# Minibinder design against a DUF2188 domain-containing protein

The target is a DUF2188 domain-containing protein from Xanthomonadaceae.

Target sequence: MPPISFTLRHNASTFDWVLVEDTGARASVHYLTRTAACADIACDAQVLSRGATVRIHGADGGYESEQRFAA

Starting binder sequence: GEAAELEELSEAAHAEFAPQAPIDGRNRIGIPRPDGTITFYPRREFLLPAMLAVVQRDPERYRPQREVLYRLIERRLADDPETLRAFRRGRQ

In silico complex, binder last:
């Protein structure tokens, strides 16, 4: 099964981070911290027996890194 | 003191957002925004964003509570300097 692809970006208007599934199949979810978002993704990847990848942006909007989560 | 101020915000946030939040098949709380969109938070993470929303809708009414809330959020962000800087910049 292909991993679920996400983007995690800062949202200045809500002062938090937005987790967006890249296909749009899931509603976007907001988190106060990137750590909270990644904890949820790790849990989802495990529960669904499906991996995930997350493209994590910096607070200035630039792409910084990609993190992978095993099923 | 600070505890009373945070309790007032918490009560306001719960009264406004917790009972009627849309659920997208997950345990999420929706916070309506002035532009008509709804932002979703996990239920365990919704309270601070909800209190921010209460403050932002009526900043003069909640001015002392706002300062206490900002300090609480900054303490929550202490281990993530980039996010803390972005938060400080955005509230200016």
């Amino acid at each position: 099964m292909p991993p679920i692809s996400f983007t995690l970006r800062h949202n200045a208007s809500t002062f938090d981070w937005v987790l967006v599934e890249d296909t749009g199949a899931r509603a976007s979810v907001h988190y106060l911290t990137r750590t909270a978002a990644c904890a949820d993704i790790a849990c989802d990847a495990q529960v669904l027996s499906r991996g995930a990848t997350v493209r994590i942006h910096g607070a200035d909007g630039g792409y910084e890194s990609e993190q992978r989560f095993a099923a | 003191g600070e505890a009373a101020e945070l309790e007032e915000l918490s009560e306001a946030a719960h009264a406004e957002f917790a009972p009627q939040a849309p659920i997208d098949g997950r345990n999420r709380i929706g916070i309506p925004r002035p532009d008509g969109t709804i932002t979703f938070y996990p239920r365990r993470e919704f309270l601070l964003p909800a209190m921010l929303a209460v403050v932002q809708r009526d900043p003069e009414r909640y001015r002392p509570q706002r300062e206490v809330l900002y300090r609480l959020i900054e303490r929550r962000l202490a281990d993530d300097p980039e996010t803390l800087r972005a938060f400080r910049r955005g509230r200016q």

All structures and outcomes here are computed predictions, and none has been tested experimentally.

## Step 1: Y41V

As a result of Y41V, predicted affinity decreases. The tyrosine, on binder strand 3, hydrogen-bonds to target D16 and lies against both that residue and target H30. Valine is short and has no hydroxyl, and it keeps only the H30 contact. Losing D16 is the likely cost, even though binder R28 gains a salt bridge to target D40. The starting binder remains the working design.

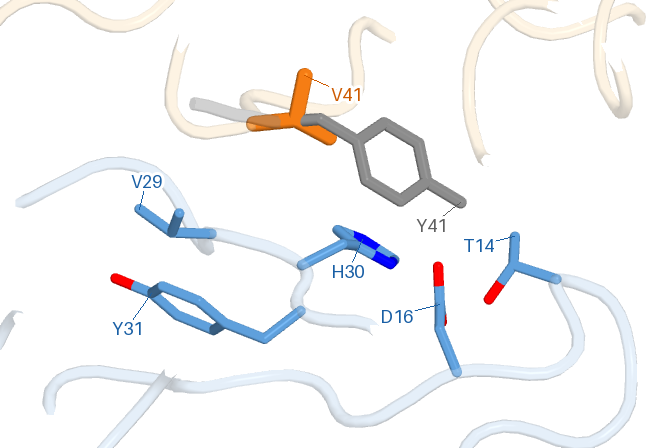
Y41V near target D16 and H30, with the old side chain in gray, the new one in orange and target residues in blue. Each close-up shows one of several predicted models, with close polar atoms joined by dashes; a bond that most other predictions lack is treated as absent in the text.

## Step 2: T39E and G90Q

Following T39E and G90Q, the binder is predicted to bind much more weakly, and its placement on the target becomes uncertain. Binder T39 on strand 3 rests against target H30, while G90 in helix 4 only grazes target F15. Both replacements are bulkier, and glutamate adds a charge. Either could disturb the fit, and without a reliable structure the cause stays open. Both are dropped.

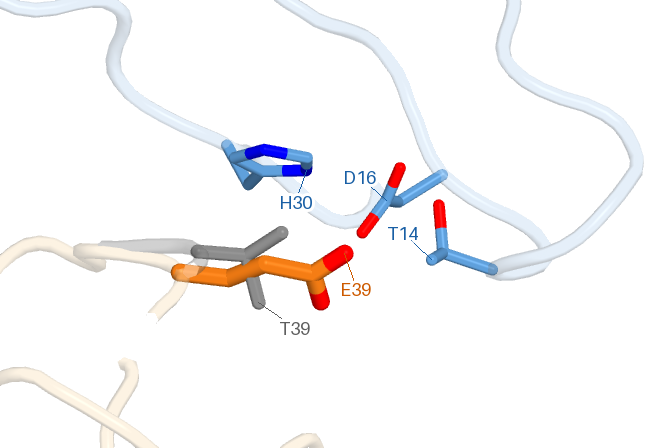
T39E with target T14, D16 and H30.

## Step 3: T39S

The change is T39S, and the predicted hold on the target is tighter. Serine keeps threonine's hydroxyl and its contact with target H30 but sheds a methyl group, which may let the strand sit more comfortably. Binder R28 also forms a salt bridge to target D40, although the same bridge accompanied a loss in step 1. T39S enters the working design.

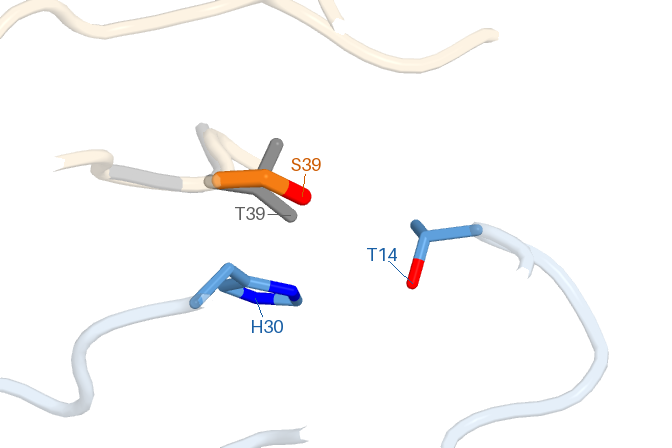
T39S with target T14 and H30.

## Step 4: R89A

As a result of R89A, modelled affinity falls. Neither arginine nor alanine at this position in binder helix 4 touches the target consistently, so the contacts do not explain the loss. Arginine might contribute through the binder's own structure or overall charge. R89 stays.

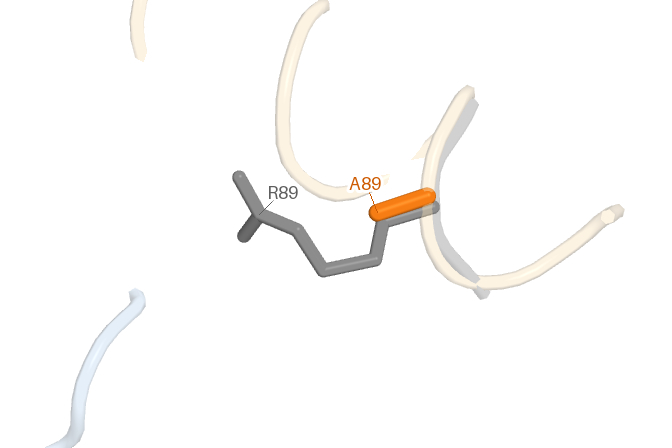
R89A, with no target residue close enough to be drawn.

## Step 5: R33Q

Following R33Q, the binder is expected to bind more weakly. Glutamine, on binder strand 2, lies against target T14 just as arginine does, but it is shorter and uncharged. Elsewhere, binder A86 loses its contact with target H10, which hints at a shift in how helix 4 sits. The working design keeps R33.

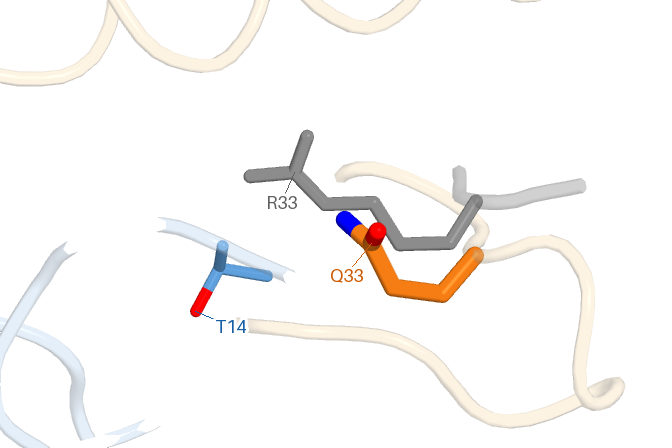
R33Q beside target T14.

## Step 6: D80N and E82R

The changes are D80N and E82R, and the predicted hold is far looser, with no dependable bound structure. In the working design, binder loop residue D80 only brushes target R34. E82, in binder helix 4, forms a salt bridge with R34, rests against target G58 and A59, and hydrogen-bonds to the A59 backbone. The pair removes two negative charges and adds a positive one beside a target arginine. Repulsion is plausible, but the mutations cannot be judged separately here. Neither is kept.

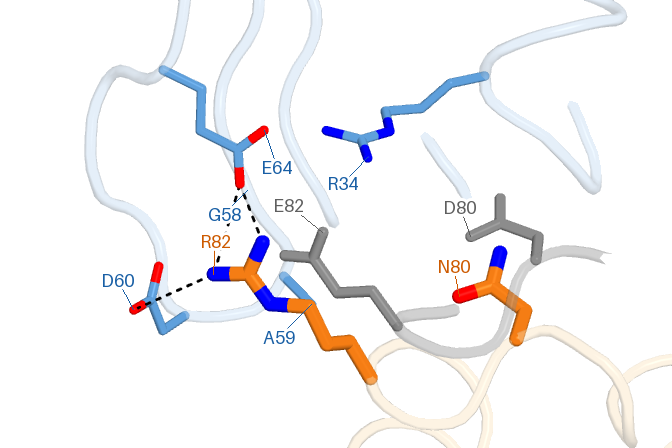
D80N and E82R with target R34, G58, A59, D60 and E64.

## Step 7: A86W and F87Q

As a result of A86W and F87Q, both in binder helix 4, predicted affinity drops sharply. Alanine sits against target H10, whereas the much larger tryptophan lies against target A59 and D60. Glutamine keeps phenylalanine's contact with target F15 and adds hydrogen bonds to H10 and the F15 backbone, but gives up the pairing of two aromatic rings.

Binder E82 also ends up near the like-charged target D60, and target L32 trades binder L77 for L48. The new hydrogen bonds apparently cannot offset the altered packing, though neither mutation can be singled out. Both are discarded.

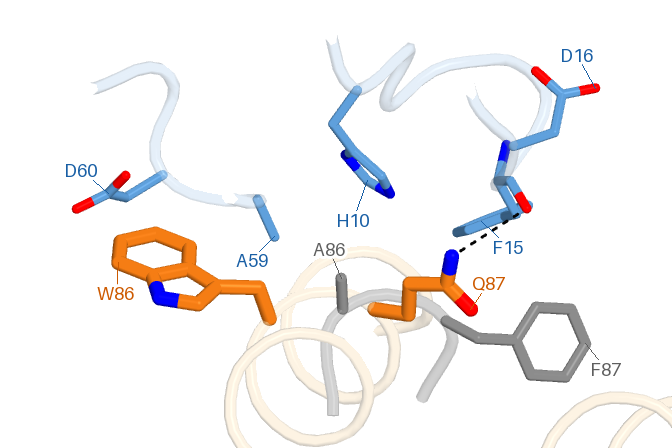
A86W and F87Q with target H10, F15, D16, A59 and D60.

## Step 8: P42V and D80M

Following P42V and D80M, the binder is predicted to bind more weakly and in a different orientation. Binder P42, in the loop after strand 3, lies against target V29 and Y31, and D80 makes marginal contact with target R34. Neither replacement stays in touch with the target. Losing proline's rigidity or aspartate's charge could each contribute. The working design is unchanged.

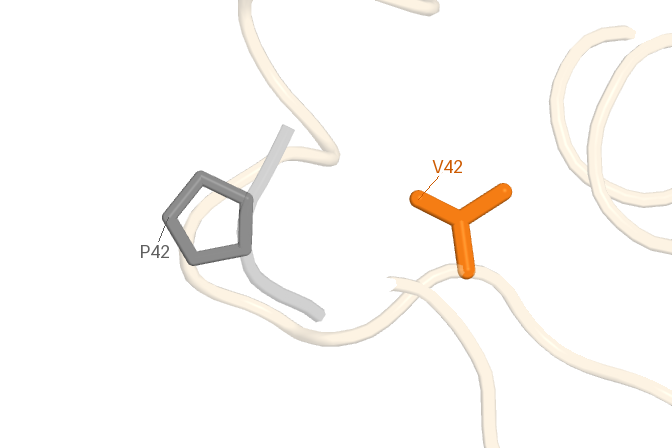
P42V, with the old binder overlaid on the new pose and no target residue near enough to be drawn.

## Step 9: P49H

The change is P49H, and the modelled hold is tighter. Proline in binder helix 2 makes no lasting target contact, while histidine reaches target D16 and L32. Nearby, binder E45 settles against target Y31 and L32, and binder L48 against L32, although binder P42 lets go of target V29. Proline cannot donate a backbone hydrogen bond, so replacing it may regularize the helix as well as supply a ring that reaches the target. P49H is carried forward.

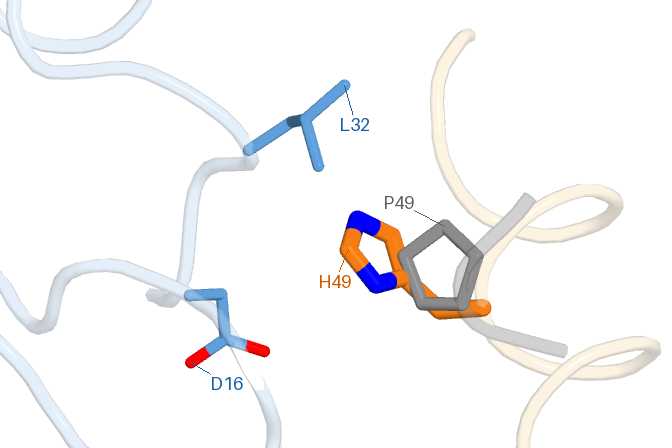
P49H with target D16 and L32.

## Step 10: I73M

As a result of I73M, predicted affinity increases. Isoleucine in binder helix 3 hardly reaches target L32, but the longer, flexible methionine fits against it, probably covering more of this hydrophobic side chain. Elsewhere, binder Q56 gains a hydrogen bond to the backbone of target S13, and binder R91 meets target F15. I73M joins the working design.

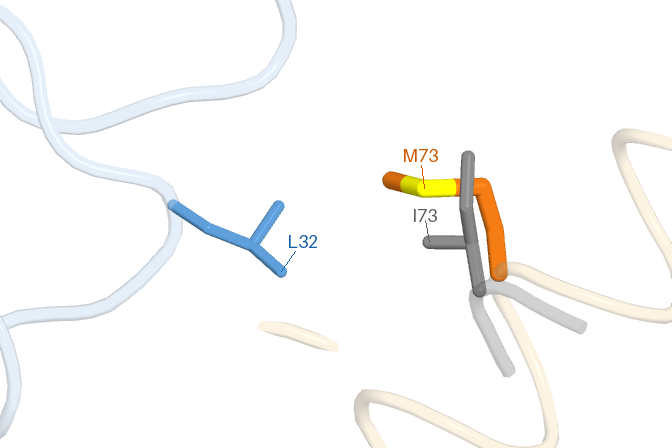
I73M beside target L32.

## Step 11: E82K

Following E82K, the binder is expected to bind far more weakly. Glutamate at this helix 4 position pairs with target R34 and contacts target G58 and A59, at the price of lying near the negative target E64. Lysine reverses the arrangement: it forms a salt bridge with E64, faces the positive R34, and loses G58 and A59, including the backbone hydrogen bond. The R34 side appears to matter more, which also fits the loss seen with E82R in step 6. E82 stays.

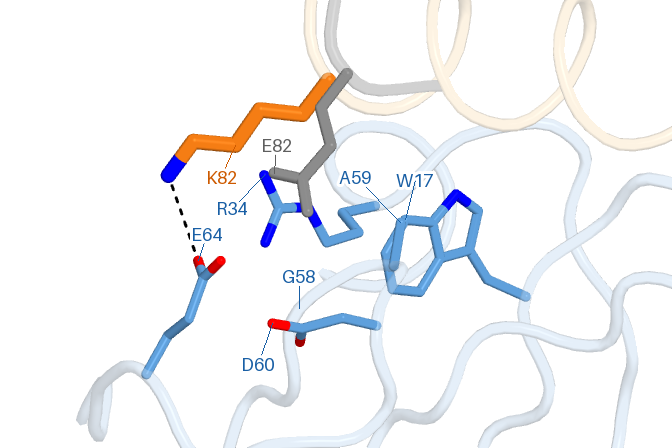
E82K with target W17, R34, G58, A59, D60 and E64.

## Step 12: Y41H and R76F

The changes are Y41H and R76F, and the predicted hold is much looser. Histidine on binder strand 3 keeps target H30 but loses target D16, as valine did in step 1. Phenylalanine in binder helix 3 lies against target L32, which arginine only skims.

Binder R33 loses target T14, and binder R44 loses its salt bridge to target D40. New contacts from binder R28 to target D44 and binder H49 to target H30 do not compensate, nor does relief of the repulsion between binder R26 and target R26. The missing D16 bond probably contributes, but R76F may too. Both are dropped.

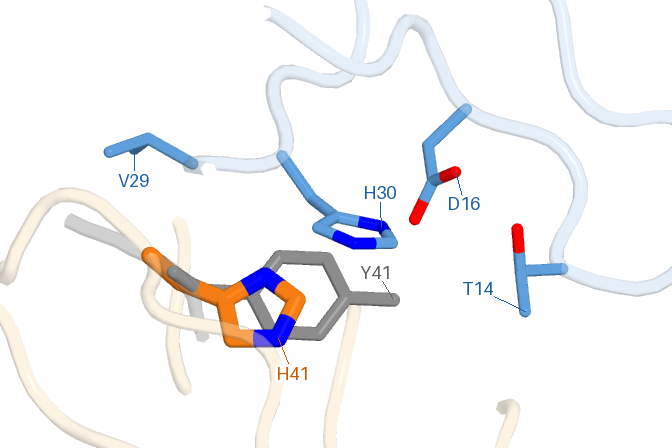
Y41H with target T14, D16, V29 and H30.

## Step 13: D24E

As a result of D24E, computed affinity decreases. Both acids in this binder loop just graze target A27. However, neighboring binder R26 loses its salt bridge to target D44, while also moving away from the like-charged target R26. The extra methylene may reshape the loop, with the lost bridge outweighing the relieved repulsion. D24 is retained.

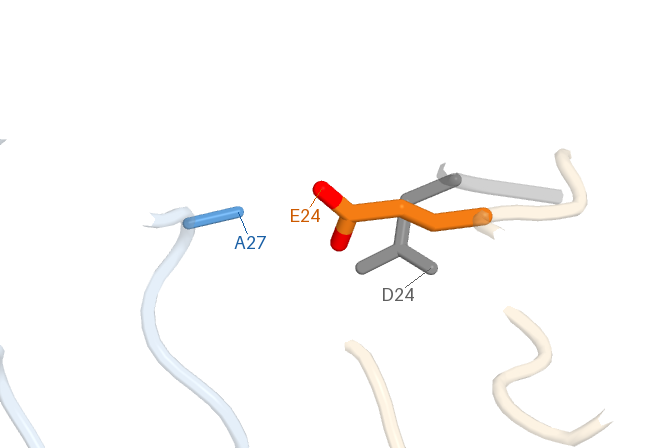
D24E beside target A27.

## Step 14: E8A and G25A

Following E8A and G25A, the binder is predicted to bind about as strongly as before. Position 8 is in binder helix 1 and position 25 is in a loop, and neither engages the target consistently before or after. The pair seems tolerated but offers no clear gain, so it is not adopted.

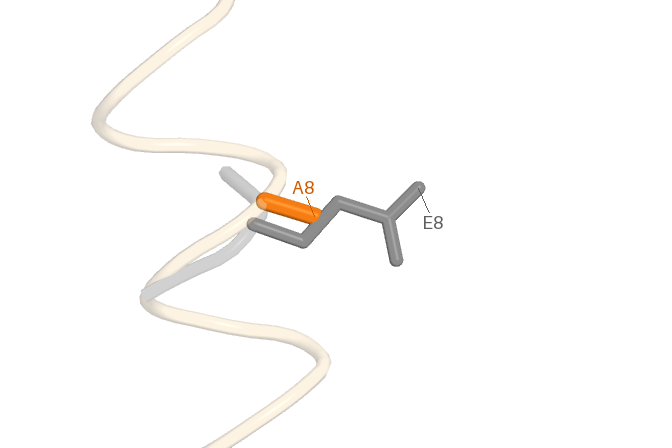
E8A, with no target residue within drawing range.

## Step 15: E8A and P22V

The changes are E8A and P22V, and the predicted hold is tighter. Neither position has lasting contact with the target, but the residues just after V22 in binder strand 1 gain some. Binder I23 now lies against target A27 and V29, and binder D24 forms a salt bridge with target R26, which is no longer close to binder R26.

Valine suits a strand better than proline does and may help align this segment. The neutral result with E8A in step 14 also points toward P22V, but neither mutation is tested alone. Both enter the working design.

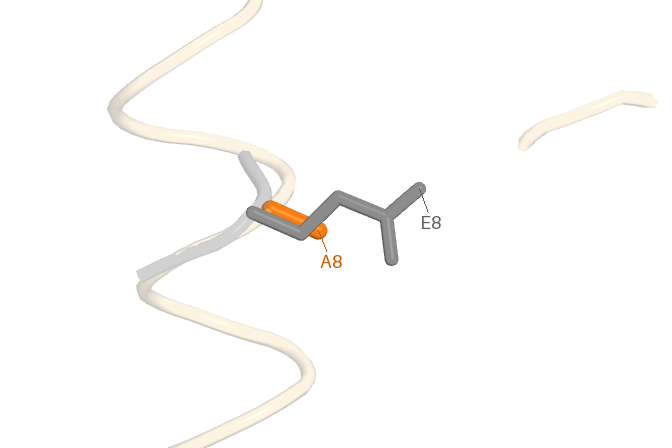
E8A, shown without target residues because none is nearby.

## Step 16: Q56H

As a result of Q56H, predicted affinity holds roughly level. Glutamine in binder helix 2 touches target F15 and hydrogen-bonds to the backbone of target S13. Histidine keeps only the F15 contact, and binder R91 loses its own contact with F15. Either the lost interactions count for little or the histidine ring makes up for them. Q56 stays.

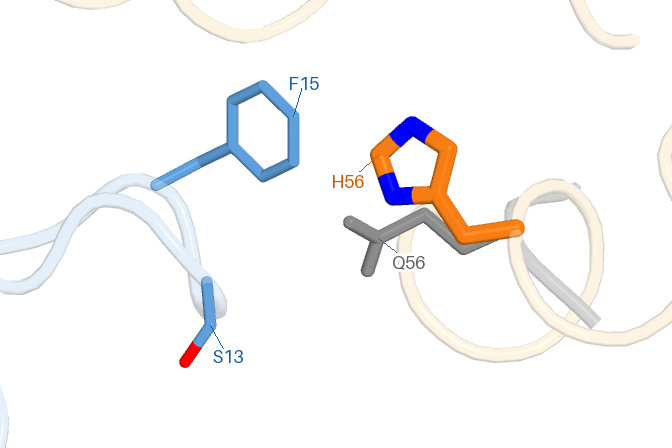
Q56H with target S13 and F15.

## Step 17: L77F

Following L77F, the binder is predicted to bind much more weakly. Leucine in binder helix 3 rests against target L32, and phenylalanine extends the contact to target T33. However, binder M73 loses L32, and binder E82 loses both its salt bridge to target R34 and its contact with target G58, while gaining target W17. The ring seems too bulky here and probably displaces more useful interactions. L77 is kept.

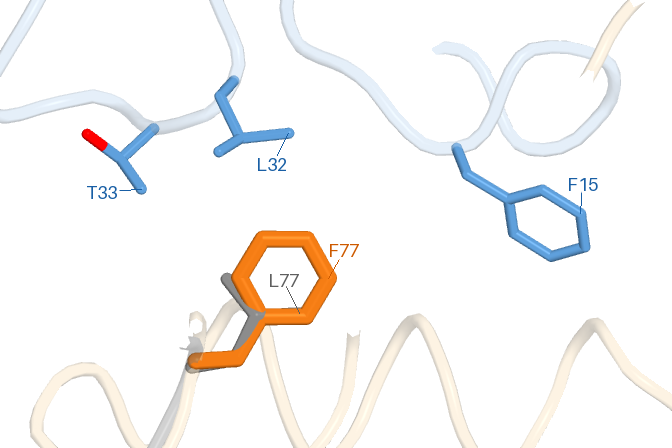
L77F with target F15, L32 and T33.

## The final design

The best design is the one from step 15, carrying E8A, P22V, T39S, P49H and I73M. It is predicted to bind far more strongly than the starting binder, and its interface is modelled with confidence.

Final binder sequence: GEAAELEALSEAAHAEFAPQAVIDGRNRIGIPRPDGTISFYPRREFLLHAMLAVVQRDPERYRPQREVLYRLMERRLADDPETLRAFRRGRQ

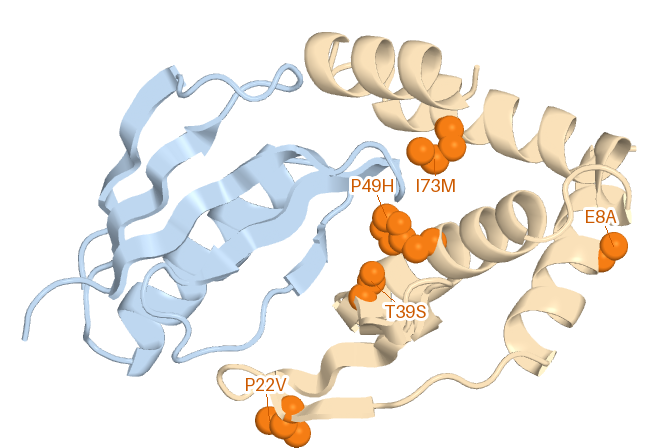
The final complex, with the target in pale blue, the binder in pale orange and side chains that differ from the start as orange spheres.

## What the predictions favor for this target

At the center, the predictions favor strand pairing, with binder F40 hydrogen-bonding backbone to backbone with target H30. Beside it they prefer a small serine at binder position 39, which also hydrogen-bonds to H30 in the final model, and tyrosine at 41 to reach target D16. Binder I23 extends the interface to target A27 and V29.

Target L32 is best surrounded by well-fitting side chains, here binder E45, L48, H49, M73 and L77. Histidine is preferred to proline at 49, and flexible methionine to isoleucine at 73. Target F15 is covered by binder F87, Q56 and R91, with histidine tolerated at 56.

The favored charges complement the target's. Binder E82 pairs with target R34, binder D24 with target R26, and binder R26, R28 and R44 with the acidic patch of target D40 and D44. Arginine is also preferred at binder positions 33 and 89, for less clear reasons.

The predictions argue against a positive charge at binder position 82, shorter side chains at 41, a longer acid at 24 and an aromatic ring at 77. The pairs T39E with G90Q, A86W with F87Q, and P42V with D80M are also best avoided. An added contact tends not to pay when it displaces established ones.